User: The target is a DUF2262 domain-containing protein from Bacillota.

Target sequence: MSNIKYNEKEEAYELPYKLWDTSQTVRFYVESEEEIMKHLSVIAQKLAKLDGSRQHIAEQIIDDGFYEGSDAEALAKVLELRNVYVDLDDEDIVVCFETGTDDGYMKDFISVELFADMFEIIDWVNS

Starting minibinder: SPKTINVLTASEPAFVVFLRRKFGRRRRKELVAEAKEKAGGMTIQDYLSLWLIENYPEYVTLN

In silico complex, binder last:
Amino acid sequence: MSNIKYNEKEEAYELPYKLWDTSQTVRFYVESEEEIMKHLSVIAQKLAKLDGSRQHIAEQIIDDGFYEGSDAEALAKVLELRNVYVDLDDEDIVVCFETGTDDGYMKDFISVELFADMFEIIDWVNS
Amino acid sequence: SPKTINVLTASEPAFVVFLRRKFGRRRRKELVAEAKEKAGGMTIQDYLSLWLIENYPEYVTLN
């Protein structure tokens, strides 16, 4: 039995998934559930990579200059997953999320994309 | 994949995915960089929405 729901406002499918020890709603901008099912094992691998990469993502955020401190372990503990989504590209399965906080430890909310097993930070949400 | 985007209602994730699908990751990155330099007081999404209306009206819906 599938727990996939359709979000009419986003025109996207959603399913629950545990990431960073929290329940997340993962959103898929695709035309049908069949597209998700076709790629399900790769999606799961990419989500597992995201789940295991909290520390590395914090290090990347610091290296790219979005966090004023230098303590990646401290940043990793406060990082939030907002708007987790998956883009099913012909070339790759791209897993994305937005992060940041109003508490001021980061200047802006940023997007992080996992593409070809590399994390890329995109400062797109608030600039 | 969707042929058009409603630039008045699209969420940021929907807009990001649309740009990637129509133009690819490299071109999307270039478009975002250009928008950061040229948008002035506009958001990047508003700048690129106007850019789409002007250059690719066939990709845009407003209703």

All structures and binding outcomes here are computed predictions, not laboratory measurements.

Would the binder mutant p.Pro2Arg be preferred over the incumbent, our best design so far?

Advisor: No, neither is predicted to bind better, so the starting design stays. Pro2, in a binder loop, only grazes target Glu31. Arginine hydrogen-bonds to the backbone of target Glu11 and rests against target Tyr29, without apparent benefit.

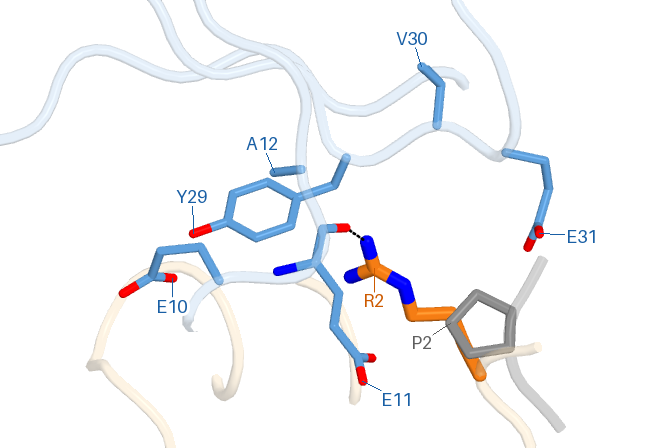
The p.Pro2Arg site near target Glu11, Tyr29 and Glu31, with the old side chain gray, the new one orange and target residues blue. Only one of the repeated predictions is pictured each time, with dashes for its possible hydrogen bonds; the text follows the consensus of the predictions, so the two can differ.

User: True or false: p.Arg20Met with p.Arg28His strengthens binding.

Advisor: False; predicted binding gets far weaker, and the mutant has no reliable placement. Arg20 in the binder's first helix had formed salt bridges with target Asp87 and Asp89, and Arg28 in the second with target Glu113. Losing positive charge against this acidic surface is a plausible cause, though neither mutation can be singled out.

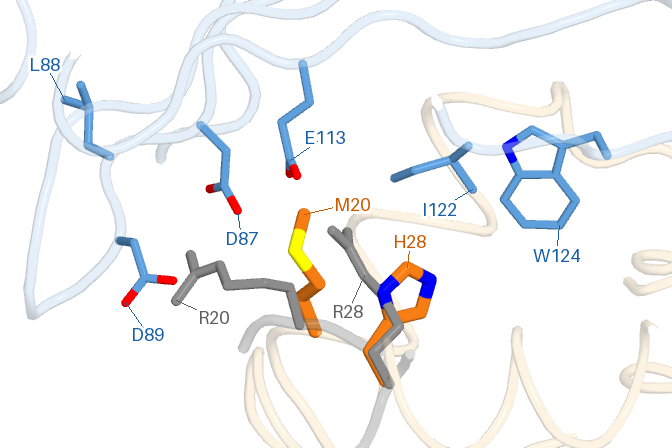
Mutations p.Arg20Met and p.Arg28His with target Asp87, Asp89 and Glu113.

User: If p.Arg21His and p.Arg28Met were made, would binding suffer?

Advisor: No, it is predicted to hold steady, and neither is kept. Histidine trades Arg21's salt bridge to target Asp87 for a hydrogen bond and packing, and drops its bonds to the target backbone. Methionine only brushes target Glu113 and Ile122. Binder Arg20 switches from target Asp89 to Glu113, which may compensate.

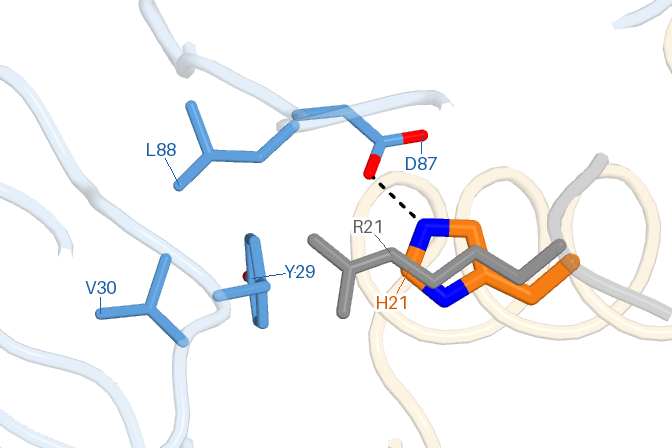
Mutation p.Arg21His with target Tyr29, Asp87 and Leu88.

User: Following p.Leu8Glu and p.Val16Asp, how does the binder compare with the incumbent?

Advisor: It is predicted to bind far better and becomes the incumbent. Loop position 8 makes no lasting target contact either way. In the first helix, Val16 lay against target Trp124; aspartate keeps that contact and adds packing and a hydrogen bond with target Tyr85, despite the like charge of target Glu113 nearby. Binder Arg20, Arg28 and Lys29 also gain packing. The contacts point toward Asp16, but the mutations are not tested separately.

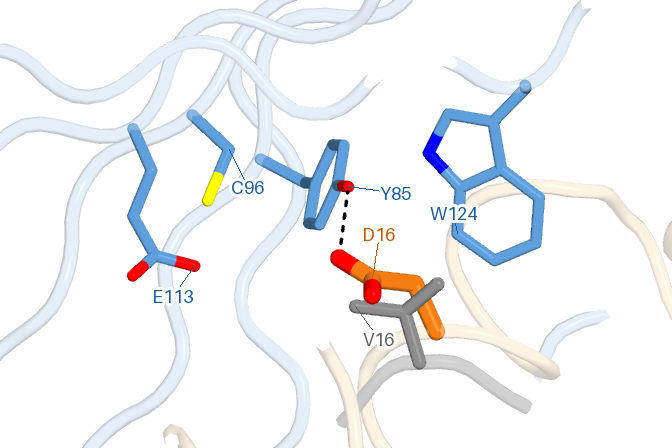
Mutation p.Val16Asp with target Tyr85, Glu113 and Trp124.

User: Where does the mutant with p.Leu19Gln and p.Arg28Ile land relative to the incumbent?

Advisor: Far below it in predicted binding. Leu19, in the first helix, loses its light touch on target Trp124, and position 28 loses its salt bridge to target Glu113 and packing on target Ile122. The binder also shifts. Methionine at 28 was tolerated earlier, so lost charge may not be the whole explanation.

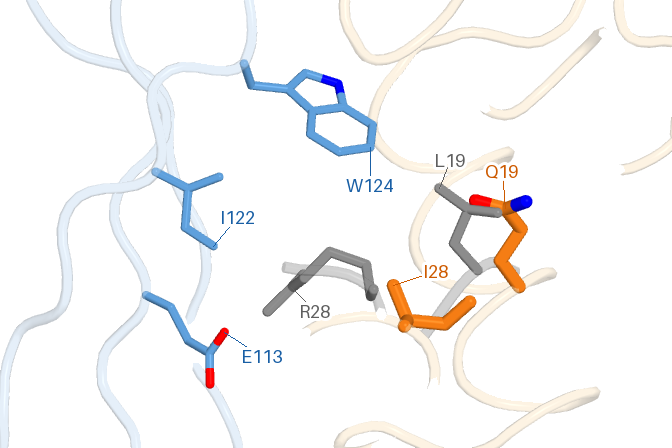
Mutations p.Leu19Gln and p.Arg28Ile with target Glu113, Ile122 and Trp124.

User: Does p.Arg28Lys make this a better binder?

Advisor: Yes, the prediction improves, and Lys28 joins the incumbent. Lysine preserves the positive charge and the salt bridge to target Glu113 while giving up the packing on target Ile122. These contacts do not explain the gain.

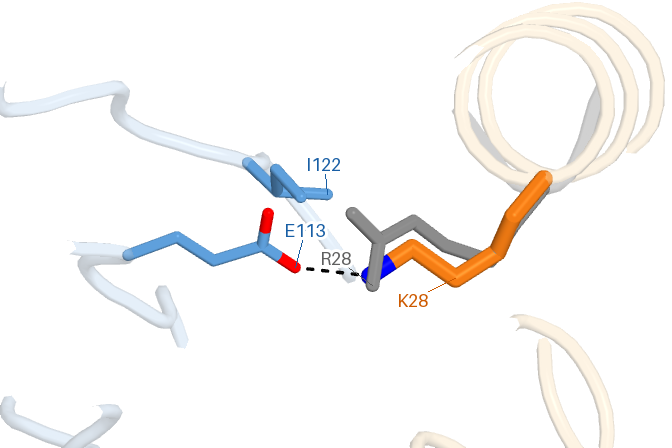
Mutation p.Arg28Lys with target Glu113 and Ile122.

User: Would p.Leu19Met be preferred over the incumbent?

Advisor: No, the incumbent is predicted to bind better. Methionine loses the faint contact with target Trp124. Elsewhere, binder Glu12, Pro13 and Val32 come away from target Phe109, Glu98 and Ile122, respectively, suggesting that leucine helps seat the helices.

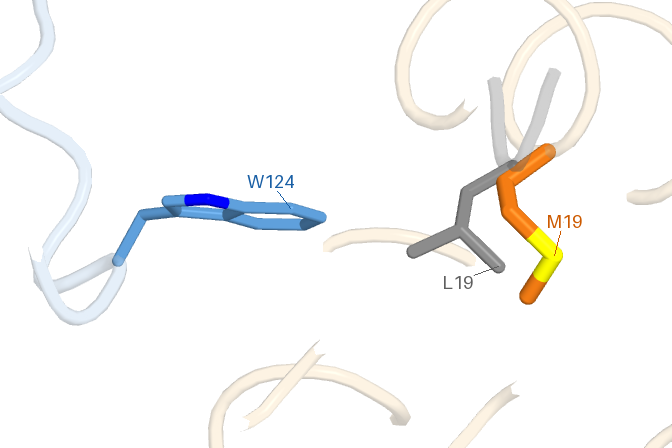
Mutation p.Leu19Met with target Trp124.

User: True or false: p.Val32Lys strengthens binding.

Advisor: False; predicted binding weakens. Val32, in the binder's second helix, nestles against target Ile122 and Trp124, whereas lysine finds no stable partner. Although much of the target's surface is acidic, this greasy patch probably suits a charge poorly.

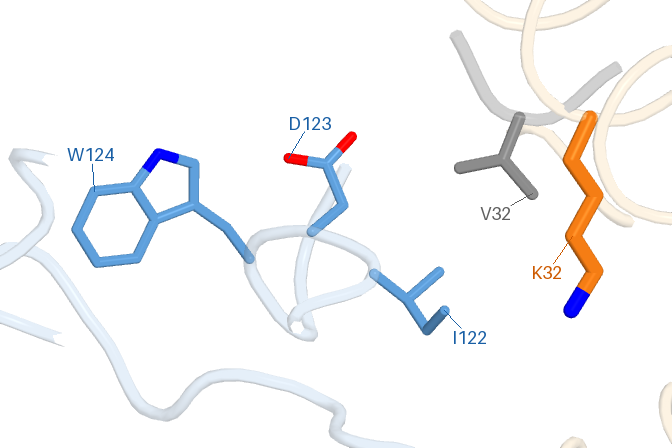
Mutation p.Val32Lys with target Ile122, Asp123 and Trp124.

User: If p.Pro2Lys were made, would binding suffer?

Advisor: No, it is expected to hold steady, leaving the incumbent in place. Proline has no lasting contact here, while lysine packs against target Glu11 and forms a salt bridge. As with arginine, new contacts from this loop seem to add little, perhaps because they are exposed to water.

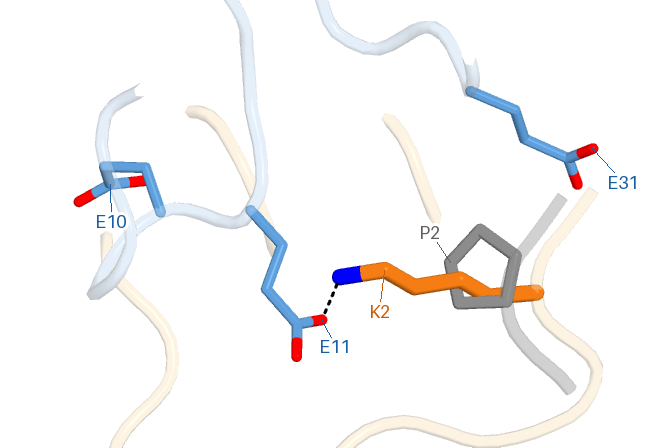
Mutation p.Pro2Lys with target Glu10, Glu11 and Glu31.

User: Following p.Gly40Trp, how does the binder compare?

Advisor: Predicted binding is comparable, and glycine stays. Gly40, in the loop after the second helix, makes a backbone hydrogen bond to target Asn126. Tryptophan makes no persistent contact, but binder Ala39 takes over that bond, possibly offsetting the loss.

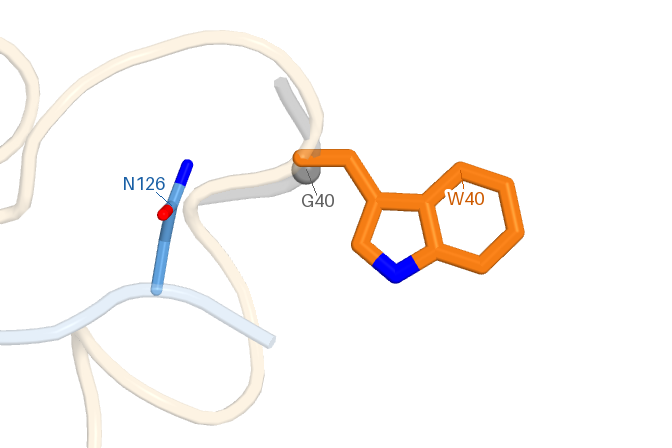
Mutation p.Gly40Trp with target Asn126.

User: Where does p.Leu19Val land relative to the incumbent?

Advisor: Below it in predicted binding. Valine loses the contact with target Trp124, and binder Glu12 and Pro13 again leave target Phe109 and Glu98. Methionine and valine are both hydrophobic, so leucine's particular shape seems to matter.

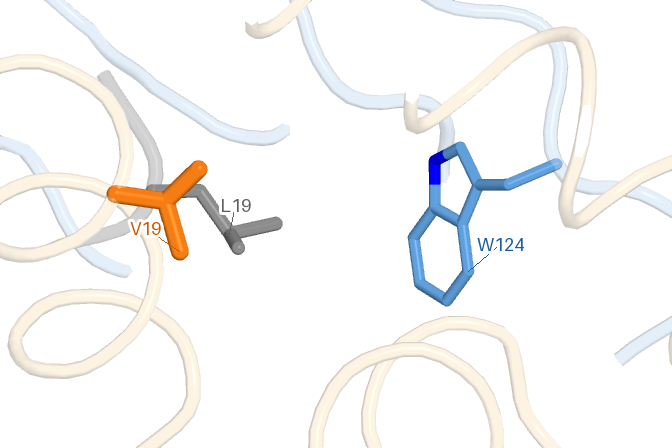
Mutation p.Leu19Val with target Trp124.

User: Does p.Ser11Gln make this a better binder?

Advisor: No, a far worse one by prediction. Ser11, just before the first helix, hydrogen-bonds to target Glu10, and glutamine does not. Neighboring Glu12 and Pro13 lose packing too. Serine often caps the start of a helix, so the longer side chain may disturb local structure as well.

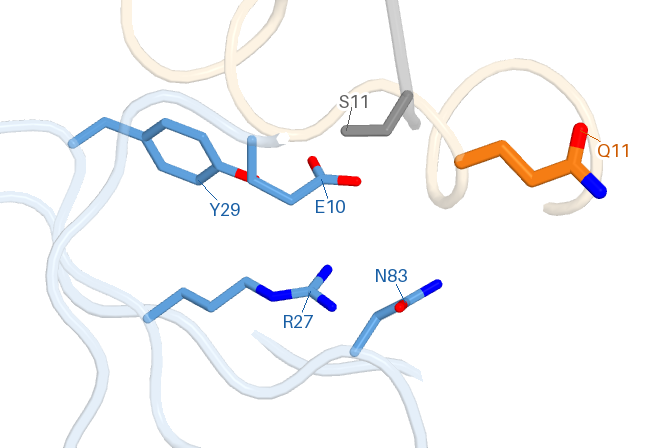
Mutation p.Ser11Gln with target Glu10, Tyr29 and Asn83.

User: Would p.Ala39Lys be preferred over the incumbent?

Advisor: No, predicted binding is weaker. Ala39, ending the second helix, just reaches target Asn126, while lysine has no regular contact. Binder Leu48 gains packing on target Trp124, but Glu12 and Pro13 lose some, and Arg21 loses its bond to the backbone of target Leu88. The cause of these distant changes is unclear.

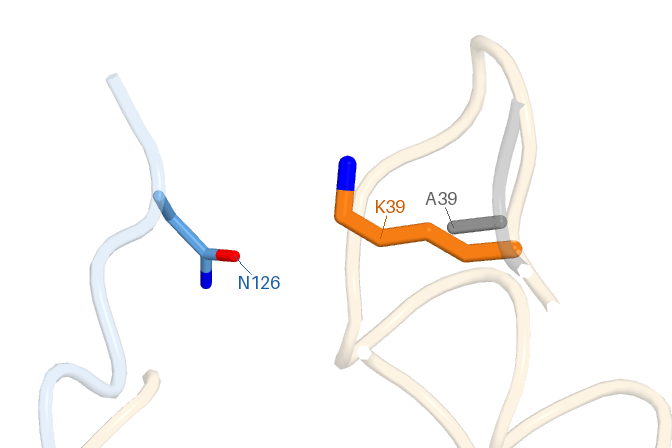
Mutation p.Ala39Lys with target Asn126.

User: True or false: p.Pro13His with p.Val17Phe strengthens binding.

Advisor: False; predicted binding drops sharply. In the first helix, Pro13 fits against target Tyr29, Asn83, Tyr85 and Glu98, and Val17 against target Tyr29, Tyr85 and Asp87. Histidine instead hydrogen-bonds to Glu98 and touches target Phe109, while phenylalanine keeps only the tyrosines. The binder shifts, and Ser11 loses target Glu10. Together, the rings are probably too bulky.

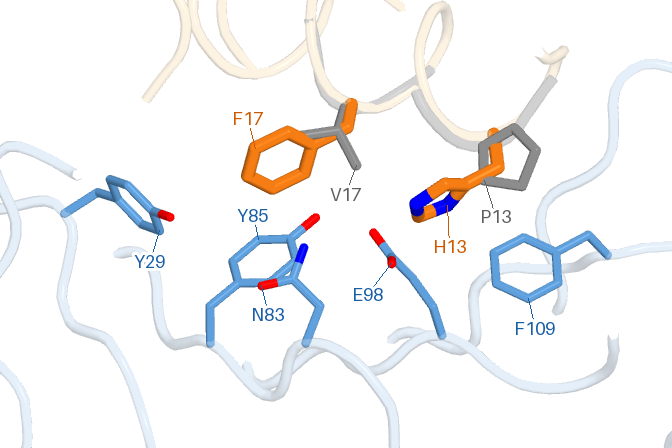
Mutations p.Pro13His and p.Val17Phe with target Tyr29, Asn83, Tyr85, Glu98 and Phe109, the old binder overlaid on the new pose.

User: If p.Gly40His were made, would binding suffer?

Advisor: No, the prediction holds steady, and the incumbent remains. Histidine only skims target Asn126, and the backbone hydrogen bond again passes to binder Ala39. This loop position appears tolerant of large side chains.

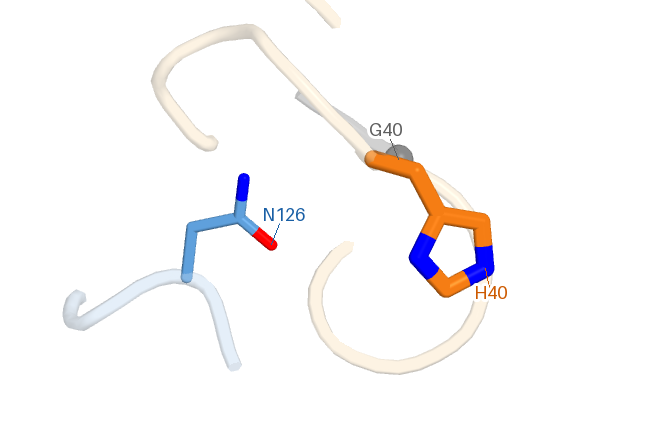
Mutation p.Gly40His with target Asn126.

User: Following p.Leu19Pro, how does the binder compare?

Advisor: It is predicted to bind far worse, with a placement too uncertain to read contacts from. Leucine's contact with target Trp124 is marginal, so the likelier cause is proline disrupting a helix that carries much of the interface.

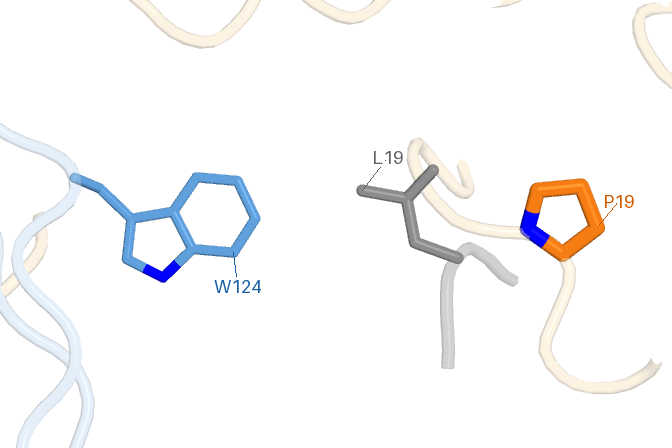
Mutation p.Leu19Pro with target Trp124, the mutant overlaid on the earlier design's pose.

User: Where does p.Arg25Tyr land relative to the incumbent?

Advisor: Far below it in predicted binding. Arg25, in the second helix, forms salt bridges with target Glu113 and Glu120 and lies against target Phe115. Tyrosine keeps that packing and hydrogen-bonds to Glu113, but a neutral ring apparently cannot replace a positive charge between these acids.

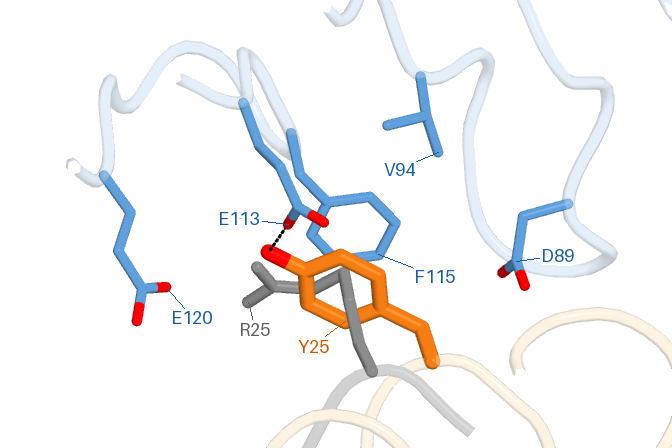
Mutation p.Arg25Tyr with target Glu113, Phe115 and Glu120.

User: Do p.Asp16Glu and p.Lys36Glu make this a better binder?

Advisor: No, predicted binding is much worse. Glu16 retains the hydrogen bond to target Tyr85 but not the packing on it or on target Trp124. In the second helix, Lys36 had a salt bridge with target Asp123 and a hydrogen bond to the backbone of target Val125; glutamate loses both and sets like charges together. Either mutation could be responsible.

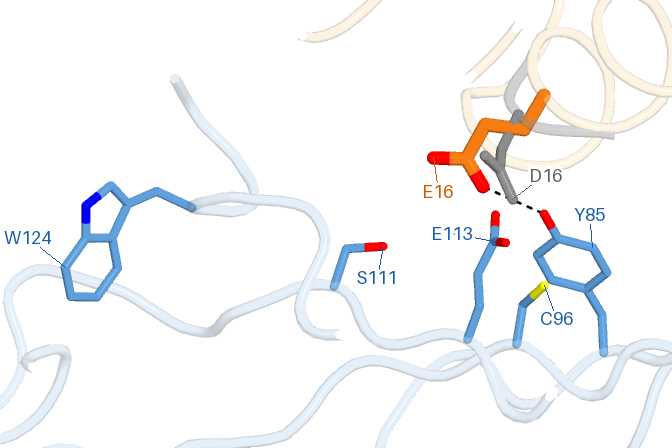
Mutation p.Asp16Glu with target Tyr85, Glu113 and Trp124.

User: Would the mutant with p.Ser1Leu and p.Arg21Tyr be preferred over the incumbent?

Advisor: No, the incumbent is predicted to bind better. Leucine preserves the binder's terminal backbone hydrogen bond to target Glu31. Tyrosine loses Arg21's salt bridge with target Asp87, packing on target Asp89, and bonds to the backbone of target Tyr29 and Leu88. Position 21 is the likelier cause, though it is not isolated. Histidine, tolerated there earlier, still held Asp87.

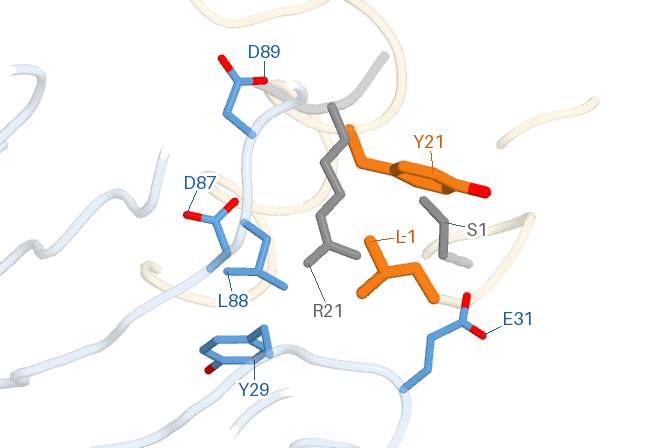
Mutations p.Ser1Leu and p.Arg21Tyr with target Tyr29, Glu31, Asp87, Leu88 and Asp89.

User: Which design is best overall?

Advisor: The one carrying p.Leu8Glu, p.Val16Asp and p.Arg28Lys. It is predicted to bind far better than the starting design, with a confidently modelled interface.

Final sequence: SPKTINVETASEPAFDVFLRRKFGRRRKKELVAEAKEKAGGMTIQDYLSLWLIENYPEYVTLN

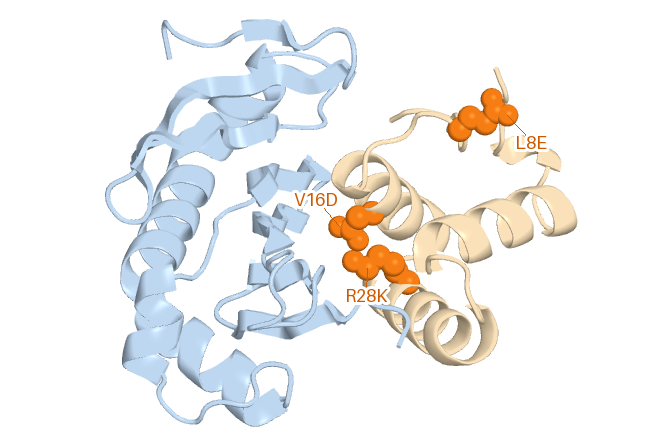
The final complex, with the target pale blue, the binder pale orange and the side chains that differ from the start as orange spheres.

User: What does this target want from a binder?

Advisor: The predictions favor positive side chains facing its acidic strands. Binder Arg20 and Arg21 meet target Asp87, while binder Arg20, Arg25, Lys28 and Lys29 cover target Glu113 and Glu120, and binder Lys36 meets target Asp123. Position 25 appears to need its charge, and lysine beats arginine at 28.

They also favor compact residues against the target's aromatic rings: binder Pro13 and Val17 on Tyr29 and Tyr85, and binder Val32 on Ile122 and Trp124. Binder Asp16, introduced alongside Glu8, supplies a short hydrogen-bonding side chain for target Tyr85. Binder Ser11, bonded to target Glu10, is worth keeping, as are Leu19 and Ala39 despite their minimal contact.

The changes to avoid are a positive charge at 32, proline at 19 and, judging from paired mutations, bulky rings at 13 and 17 or an acid at 36. Loop positions 2 and 40 accept the substitutions tried but offer no predicted gain.